Designing a minibinder for a Methanosphaera DUF6398 protein

The target is a DUF6398 domain-containing protein from unclassified Methanosphaera.

Target sequence: MLKQTISQKENKLIELVSGFCDEKLYEEYKKLSIKMVKKLGRKRDIPFKRGKLEIWASGVIYALAQINFLFDKSFEPYSSPSEICKYFSTKKSTTANKALDIRKLLNLRVGDDEFSTHDMKGFVGNQNDLTYVRSRDGAKSDAMLKMIGDIFNQLYQNRK

Starting binder: MSLLEKLIKKAKSEKQKEFVRELYEHLKGRFGEFTDEQIKEIIELSLKALEKIKDAAEGMSPEEYANLLLMMVQREYKKYMKQ

The predicted pose of the binder on its target:
Amino acid sequence: MLKQTISQKENKLIELVSGFCDEKLYEEYKKLSIKMVKKLGRKRDIPFKRGKLEIWASGVIYALAQINFLFDKSFEPYSSPSEICKYFSTKKSTTANKALDIRKLLNLRVGDDEFSTHDMKGFVGNQNDLTYVRSRDGAKSDAMLKMIGDIFNQLYQNRK
Amino acid sequence: MSLLEKLIKKAKSEKQKEFVRELYEHLKGRFGEFTDEQIKEIIELSLKALEKIKDAAEGMSPEEYANLLLMMVQREYKKYMKQ
């Protein structure tokens, strides 16, 4: 049984994410997926040197989906979590956990400058324009309500 | 029917109804900052944002979900004002 090099694993991972994007998505998602694989491959401890490459591929697509509203039917394009997992023959819980790992490794957020689609950037602007929660304490219900109020107070004051 | 009761009727789940009650109480408690019409507008846009992100939240942490909501609320307002 041939032992795969890190370069061979990266190339196979690129092939896997490209295949999904060619079949179910489009060129921009393909480019973002390849960029994400390459960024992971530049880590000092390369994360995909271990584990099934199909799980890593599904995790990359899932992470991009989460930050670009792919799972929201009111947006186009749309793909379900189940569609990704079916294509790669992975369990949803395994893929979601891998996607969380990737988001942590790359510090990904909705509105990310590097991994947001063009449509998403035009929709929300860059991260510097966004009001958002920076900590777990800020995610609590009362803090979120206050931030909504603060956002609209500012928006109404800027209105002519 | 009160403004709060009208807004609660627009919510599609018990979780959304609780959100409407809490947001309404918060906005009314911010003395002099919002008219009743502004409170209506804020809550309606926030409900639209909640509805649009409800299926996208799978696998998100509370922090990620809060940021998704805040971004979507801002997006709904910008869309509403551009016409």

Every structure and binding outcome here is a computational prediction, and none has been measured.

Step 1. We mutate the binder's Arg30 to Pro, Glu41 to Leu and Glu63 to Ser. Arg30 forms a salt bridge with target Asp150, Glu41 forms one with target Arg159, and Glu63 touches target Ser135. The variant underperforms the starting design in silico. No reliable pose emerges, perhaps because neither salt bridge can form. The start remains the parent sequence, our best so far.

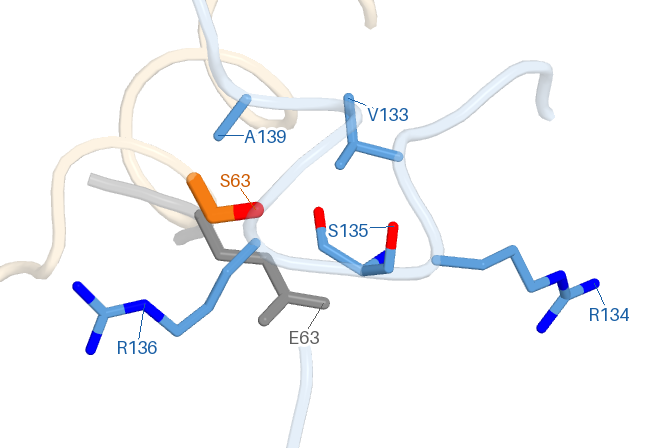
Glu63 to Ser, overlaid on the parent's pose near target Arg134 and Ser135, with the old side chain gray, the new one orange and target residues blue. In every panel, a dashed line is a polar contact in that particular model; the text goes by what most predictions agree on, which may be fewer bonds.

Step 2. Binder Glu41 goes to Ile and Gln74 to Ser. Glu41 also hydrogen-bonds to target Tyr156, while Gln74 reaches the target's Thr131 backbone and Ile151. In silico, this pair underperforms the parent sequence. Its placement is uncertain; Ile cannot make those polar bonds, and Ser may be too short.

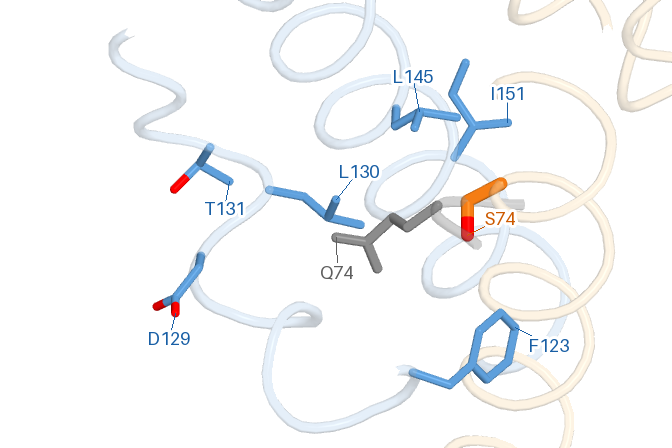
Gln74 to Ser near target Thr131 and Ile151.

Step 3. We change His26 to Gln and Gln38 to Lys. The histidine rests on target Leu145 and Lys146, the glutamine on target Tyr156. The result underperforms in silico. Without a dependable pose, we can only guess that the flat histidine ring fits better, or that the added positive charge is unwelcome.

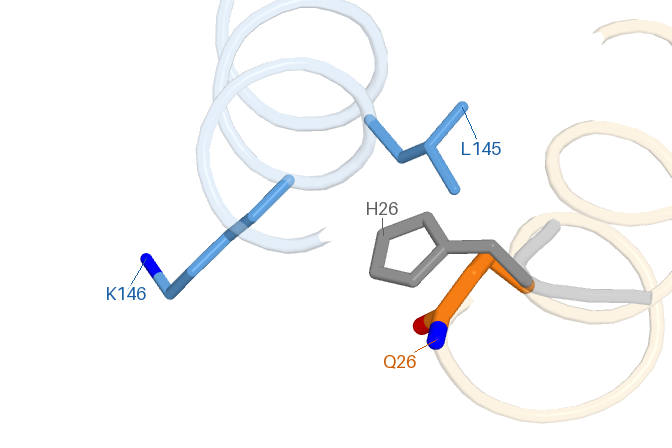
His26 to Gln, overlaid on the parent's pose beside target Leu145 and Lys146.

Step 4. Binder Ser46 becomes Asp and Lys52 becomes Arg. Ser46 only grazes target Ile148, as Lys52 does target Asp72 and Ser74. This variant outperforms the parent sequence in silico. Asp46 now sits against Ile148, while Arg52 contacts Asp72 and hydrogen-bonds to Ser74. Arginine's broad, charged tip plausibly suits that polar loop, though either mutation could be responsible. Both carry forward into the new parent sequence.

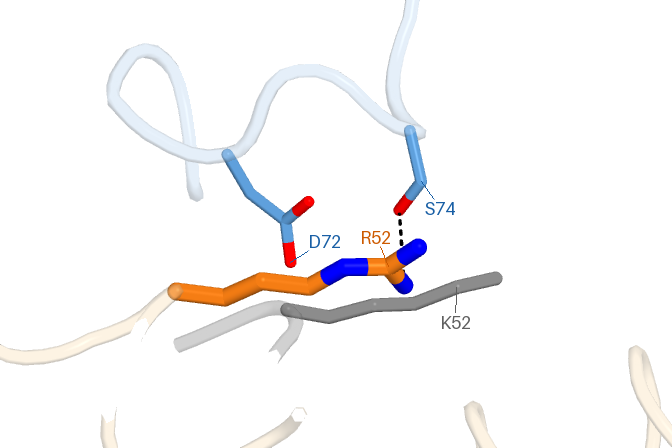
Lys52 to Arg beside target Asp72 and Ser74.

Step 5. We take Asn67 to Ile and Gln74 to Met. Asn67 touches target Tyr132 and Val133, bonding to the latter's backbone, and Gln74 lies against target Ile151. Together they underperform in silico, so the parent sequence stays. Ile67 meets the target's Val133 and Arg134, and Met74 adds its Leu155. Losing polar groups may cost more than this packing returns, but the contacts do not settle it.

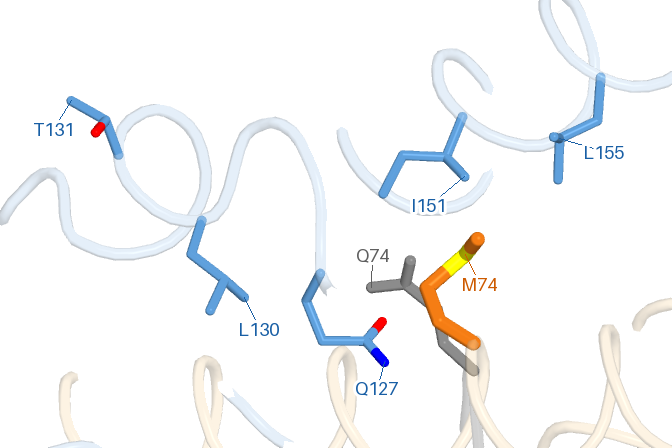
Gln74 to Met near target Ile151 and Leu155.

Step 6. Next come Phe34 to Glu and Leu68 to Ser. Phe34 nestles among target Gly149, Phe152, Asn153 and Tyr156, and Leu68 leans on target Phe69. The variant underperforms badly in silico. It has no trustworthy pose, probably because polar groups replace two hydrophobic side chains facing aromatic rings.

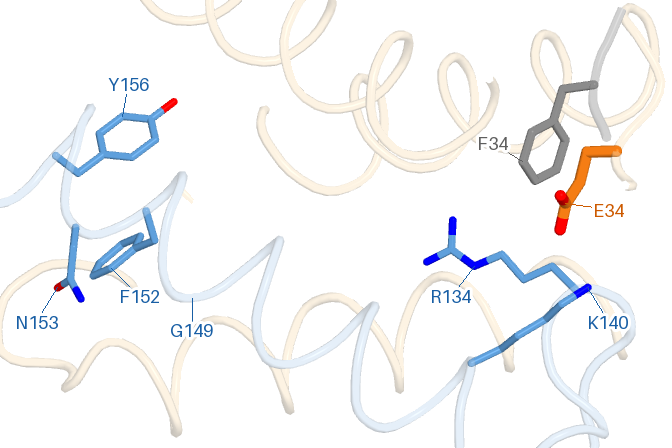
Phe34 to Glu near target Gly149, Phe152, Asn153 and Tyr156.

Step 7. We mutate Phe34 to Thr, Arg52 to Leu and Arg75 to Val. Phe34 occupies that same aromatic patch, both arginines hydrogen-bond to target Ser74, and Arg75 also lies along target Phe75 and Phe123. In silico, the trio underperforms by a wide margin. The pose is unresolved, and lost ring packing or lost hydrogen bonds could each explain why.

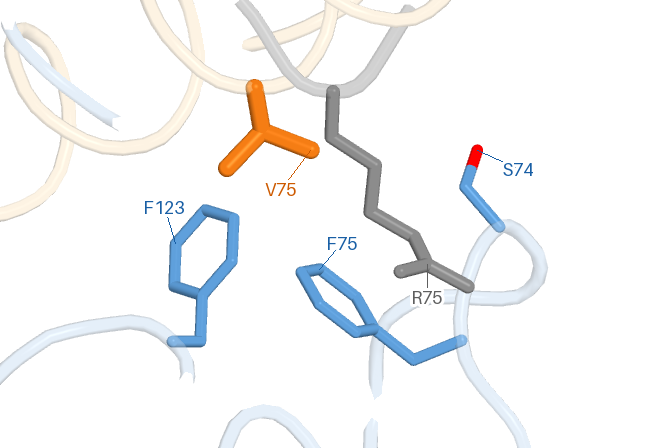
Arg75 to Val beside target Ser74, Phe75 and Phe123.

Step 8. Binder Glu22 goes to His and Tyr77 to Ser. Glu22 hydrogen-bonds to target Ser141, and Tyr77 covers target Phe152 and Leu155. This design greatly underperforms the parent sequence in silico. We get no credible complex; little serine would presumably leave that hydrophobic surface uncovered.

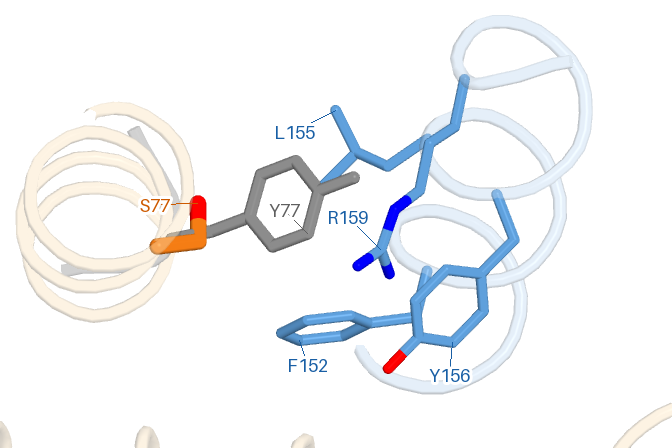
Tyr77 to Ser, overlaid on the parent's pose near target Phe152 and Leu155.

Step 9. Now Arg30 becomes Tyr and Asn67 becomes Thr. Arg30 engages the target's Asp150 and Lys146 backbone, and Asn67 its Val133 backbone. The pair underperforms heavily in silico. The binder finds no convincing position, possibly because tyrosine cannot replace arginine's charge.

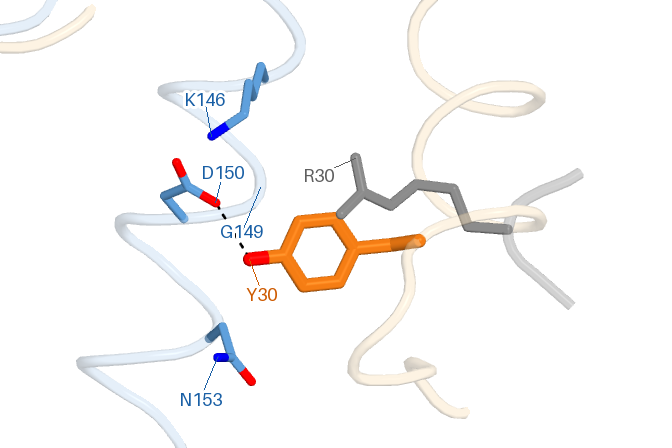
Arg30 to Tyr near target Lys146, Gly149 and Asp150.

Step 10. We change Arg30 to Ala and Met71 to Arg. Arg30 pairs with target Asp150, while Met71 sits among target Phe69, Val110, Phe123 and Leu130. In silico, the variant underperforms sharply. Its pose is unreliable, as we might expect after removing a salt bridge and pushing a charge into a greasy pocket.

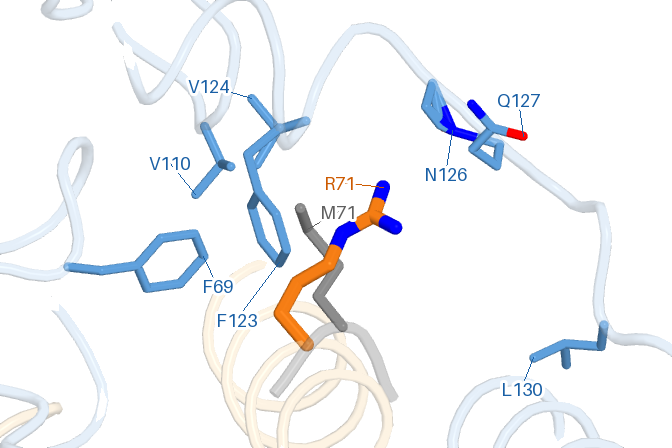
Met71 to Arg among target Phe69, Val110, Phe123 and Leu130.

Step 11. We mutate Glu63 to Ala, Asn67 to Ile and Met81 to Lys. Glu63 touches target Val133 and Arg134, Asn67 target Tyr132 and Val133, and Met81 target Arg159. This combination outperforms the parent sequence by a wide margin in silico. Ala63 keeps both neighbors, Lys81 makes no lasting contact, and Ile67 fits against the target's Val110, Leu130, Val133 and Arg134. Filling that largely hydrophobic patch may help, but Ile67 also appears in step 5, so its companion mutations evidently matter. All three enter the new parent sequence.

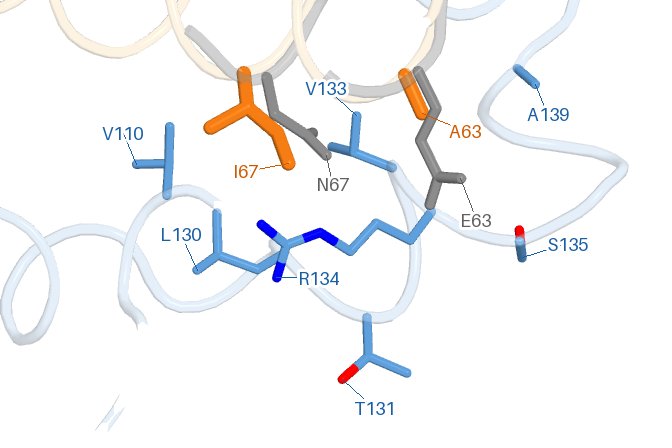
Asn67 to Ile and Glu63 to Ala near target Val110, Leu130, Val133 and Arg134.

Step 12. Binder Phe34 goes to Trp and Arg75 to Tyr. Phe34 adjoins target Gly149, Phe152 and Tyr156, and Arg75 bonds to target Ser74 at both backbone and side chain. The variant falls far short, underperforming the parent sequence in silico. No firm pose is found. Tryptophan may be too bulky here, and tyrosine lacks arginine's multiple hydrogen-bond donors.

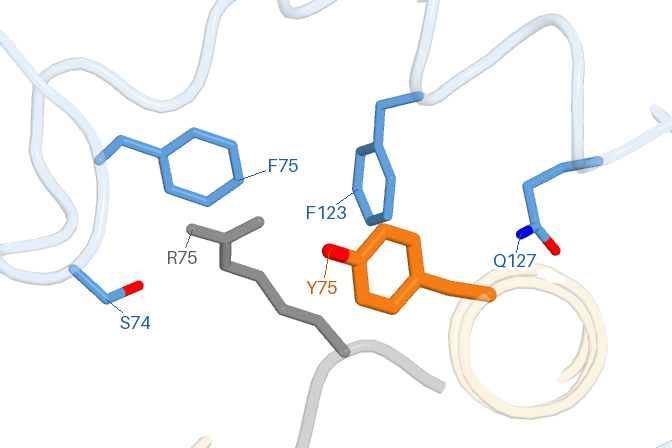
Arg75 to Tyr, overlaid on the parent's pose beside target Ser74, Phe75 and Phe123.

Step 13. We take Ala56 to Met and Arg75 to Phe. Ala56 touches target Gln66 and bonds to it through the backbone, while Arg75 bonds to target Ser74. In silico, these mutations underperform severely. Met56 hardly reaches Gln66, and the binder's new phenylalanine keeps the packing on target Phe75 and Phe123 but loses the Ser74 bonds. Packing alone seems insufficient here, though Met56 may share the blame.

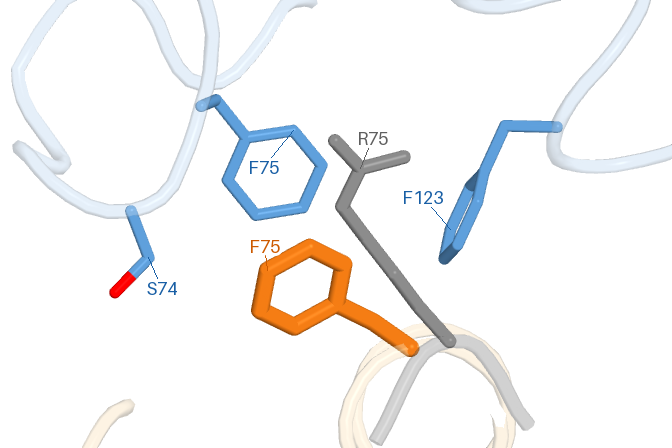
Arg75 to Phe beside target Ser74, Phe75 and Phe123.

Step 14. Here Gln38 becomes Glu and Met60 becomes Leu. They rest on target Tyr156 and Gln66, respectively. The pair underperforms dramatically in silico. There is no dependable pose, and the old contacts do not explain so large a loss from such mild mutations.

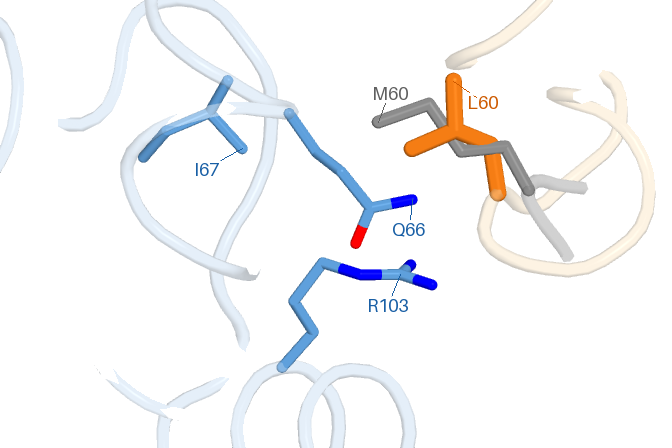
Met60 to Leu, overlaid on the parent's pose near target Gln66, Ile67 and Arg103.

Step 15. We change Glu33 to Ala and Asp46 to Glu. Glu33 hydrogen-bonds to target Asn153, and Asp46 abuts target Ile148. In silico, the design greatly underperforms. Its docking is uncertain; alanine cannot keep the hydrogen bond, and the longer acid may crowd Ile148.

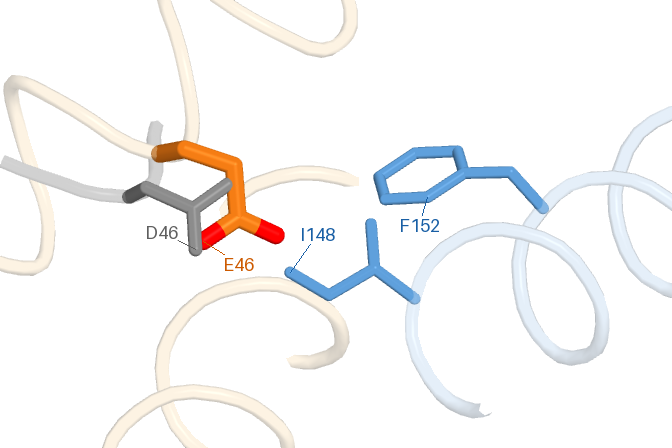
Asp46 to Glu near target Ile148 and Phe152.

Step 16. Binder Leu23 goes to Val and Phe34 to Ile. Leu23 contacts target Leu145 and Ile148, and Phe34 lies farther along that helix, by Phe152 and Tyr156. The variant underperforms steeply in silico. It gives no secure pose, suggesting that shape matters as well as hydrophobicity.

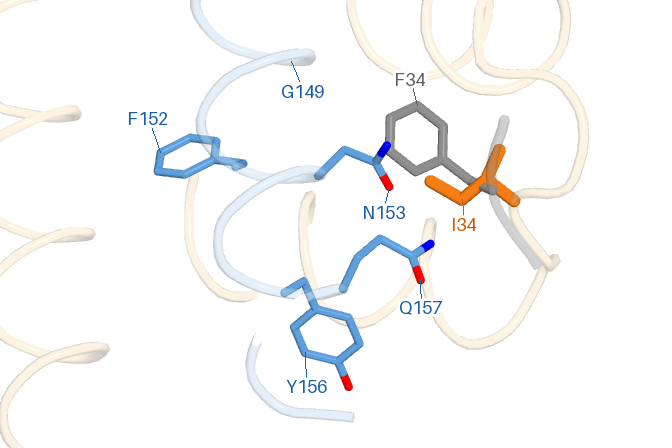
Phe34 to Ile near target Gly149, Phe152 and Tyr156.

Step 17. We mutate Ile42 to Met and Val73 to Leu. Both touch target Phe152, and Ile42 also meets target Tyr156. This design underperforms the parent sequence by a large margin in silico. Met42 keeps its partners and Leu73 adds target Ile148 and Ile151, but the binder's Asp46 and Leu70 lose those same two residues, respectively. The extra bulk may simply displace existing packing.

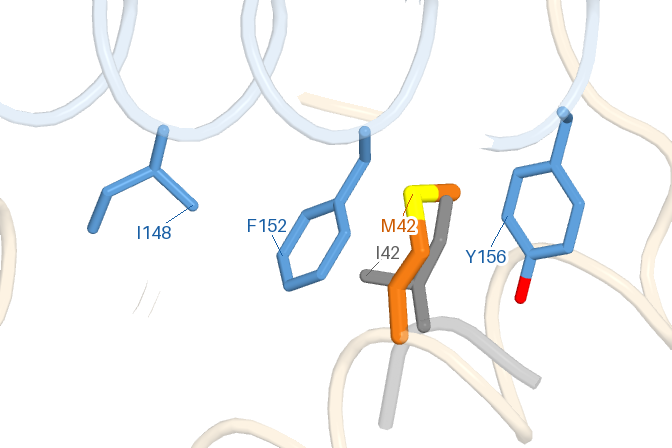
Ile42 to Met near target Ile148, Phe152 and Tyr156.

The best design overall comes from step 11 and far outperforms the start in silico, with a confidently predicted interface. It carries Ser46 to Asp, Lys52 to Arg, Glu63 to Ala, Asn67 to Ile and Met81 to Lys.

Final binder: MSLLEKLIKKAKSEKQKEFVRELYEHLKGRFGEFTDEQIKEIIELDLKALERIKDAAEGMSPAEYAILLLMMVQREYKKYKKQ

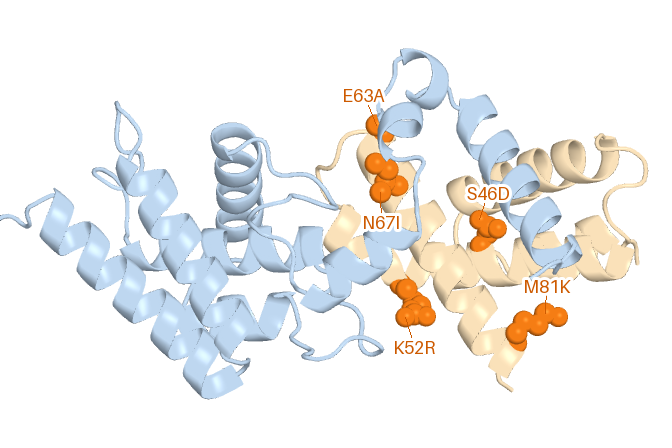
The final complex, with the target pale blue, the binder pale orange and side chains that differ from the start as orange spheres.

So what does this target want? Since the mutations always come in groups, each position's role is an inference. The predictions favor closely fitted hydrophobic side chains along the target helix from Met144 to Tyr156, supplied by the binder's Leu23, Phe34, Ile42, Leu70, Val73 and Tyr77. They also favor nonpolar residues at binder positions 67, 68 and 71, against the target patch of Phe69, Val110, Phe123 and Leu130, with a small alanine nearby at 63.

Around these patches, the predictions favor specific polar partners: binder Arg30 for target Asp150, Glu33 for Asn153, Glu41 for Tyr156, and Arg52 and Arg75 for the target's Asp72 to Ser74 loop. They argue against replacing Phe34, giving up those arginines, burying charge at 71 or adding bulk where the packing is already snug.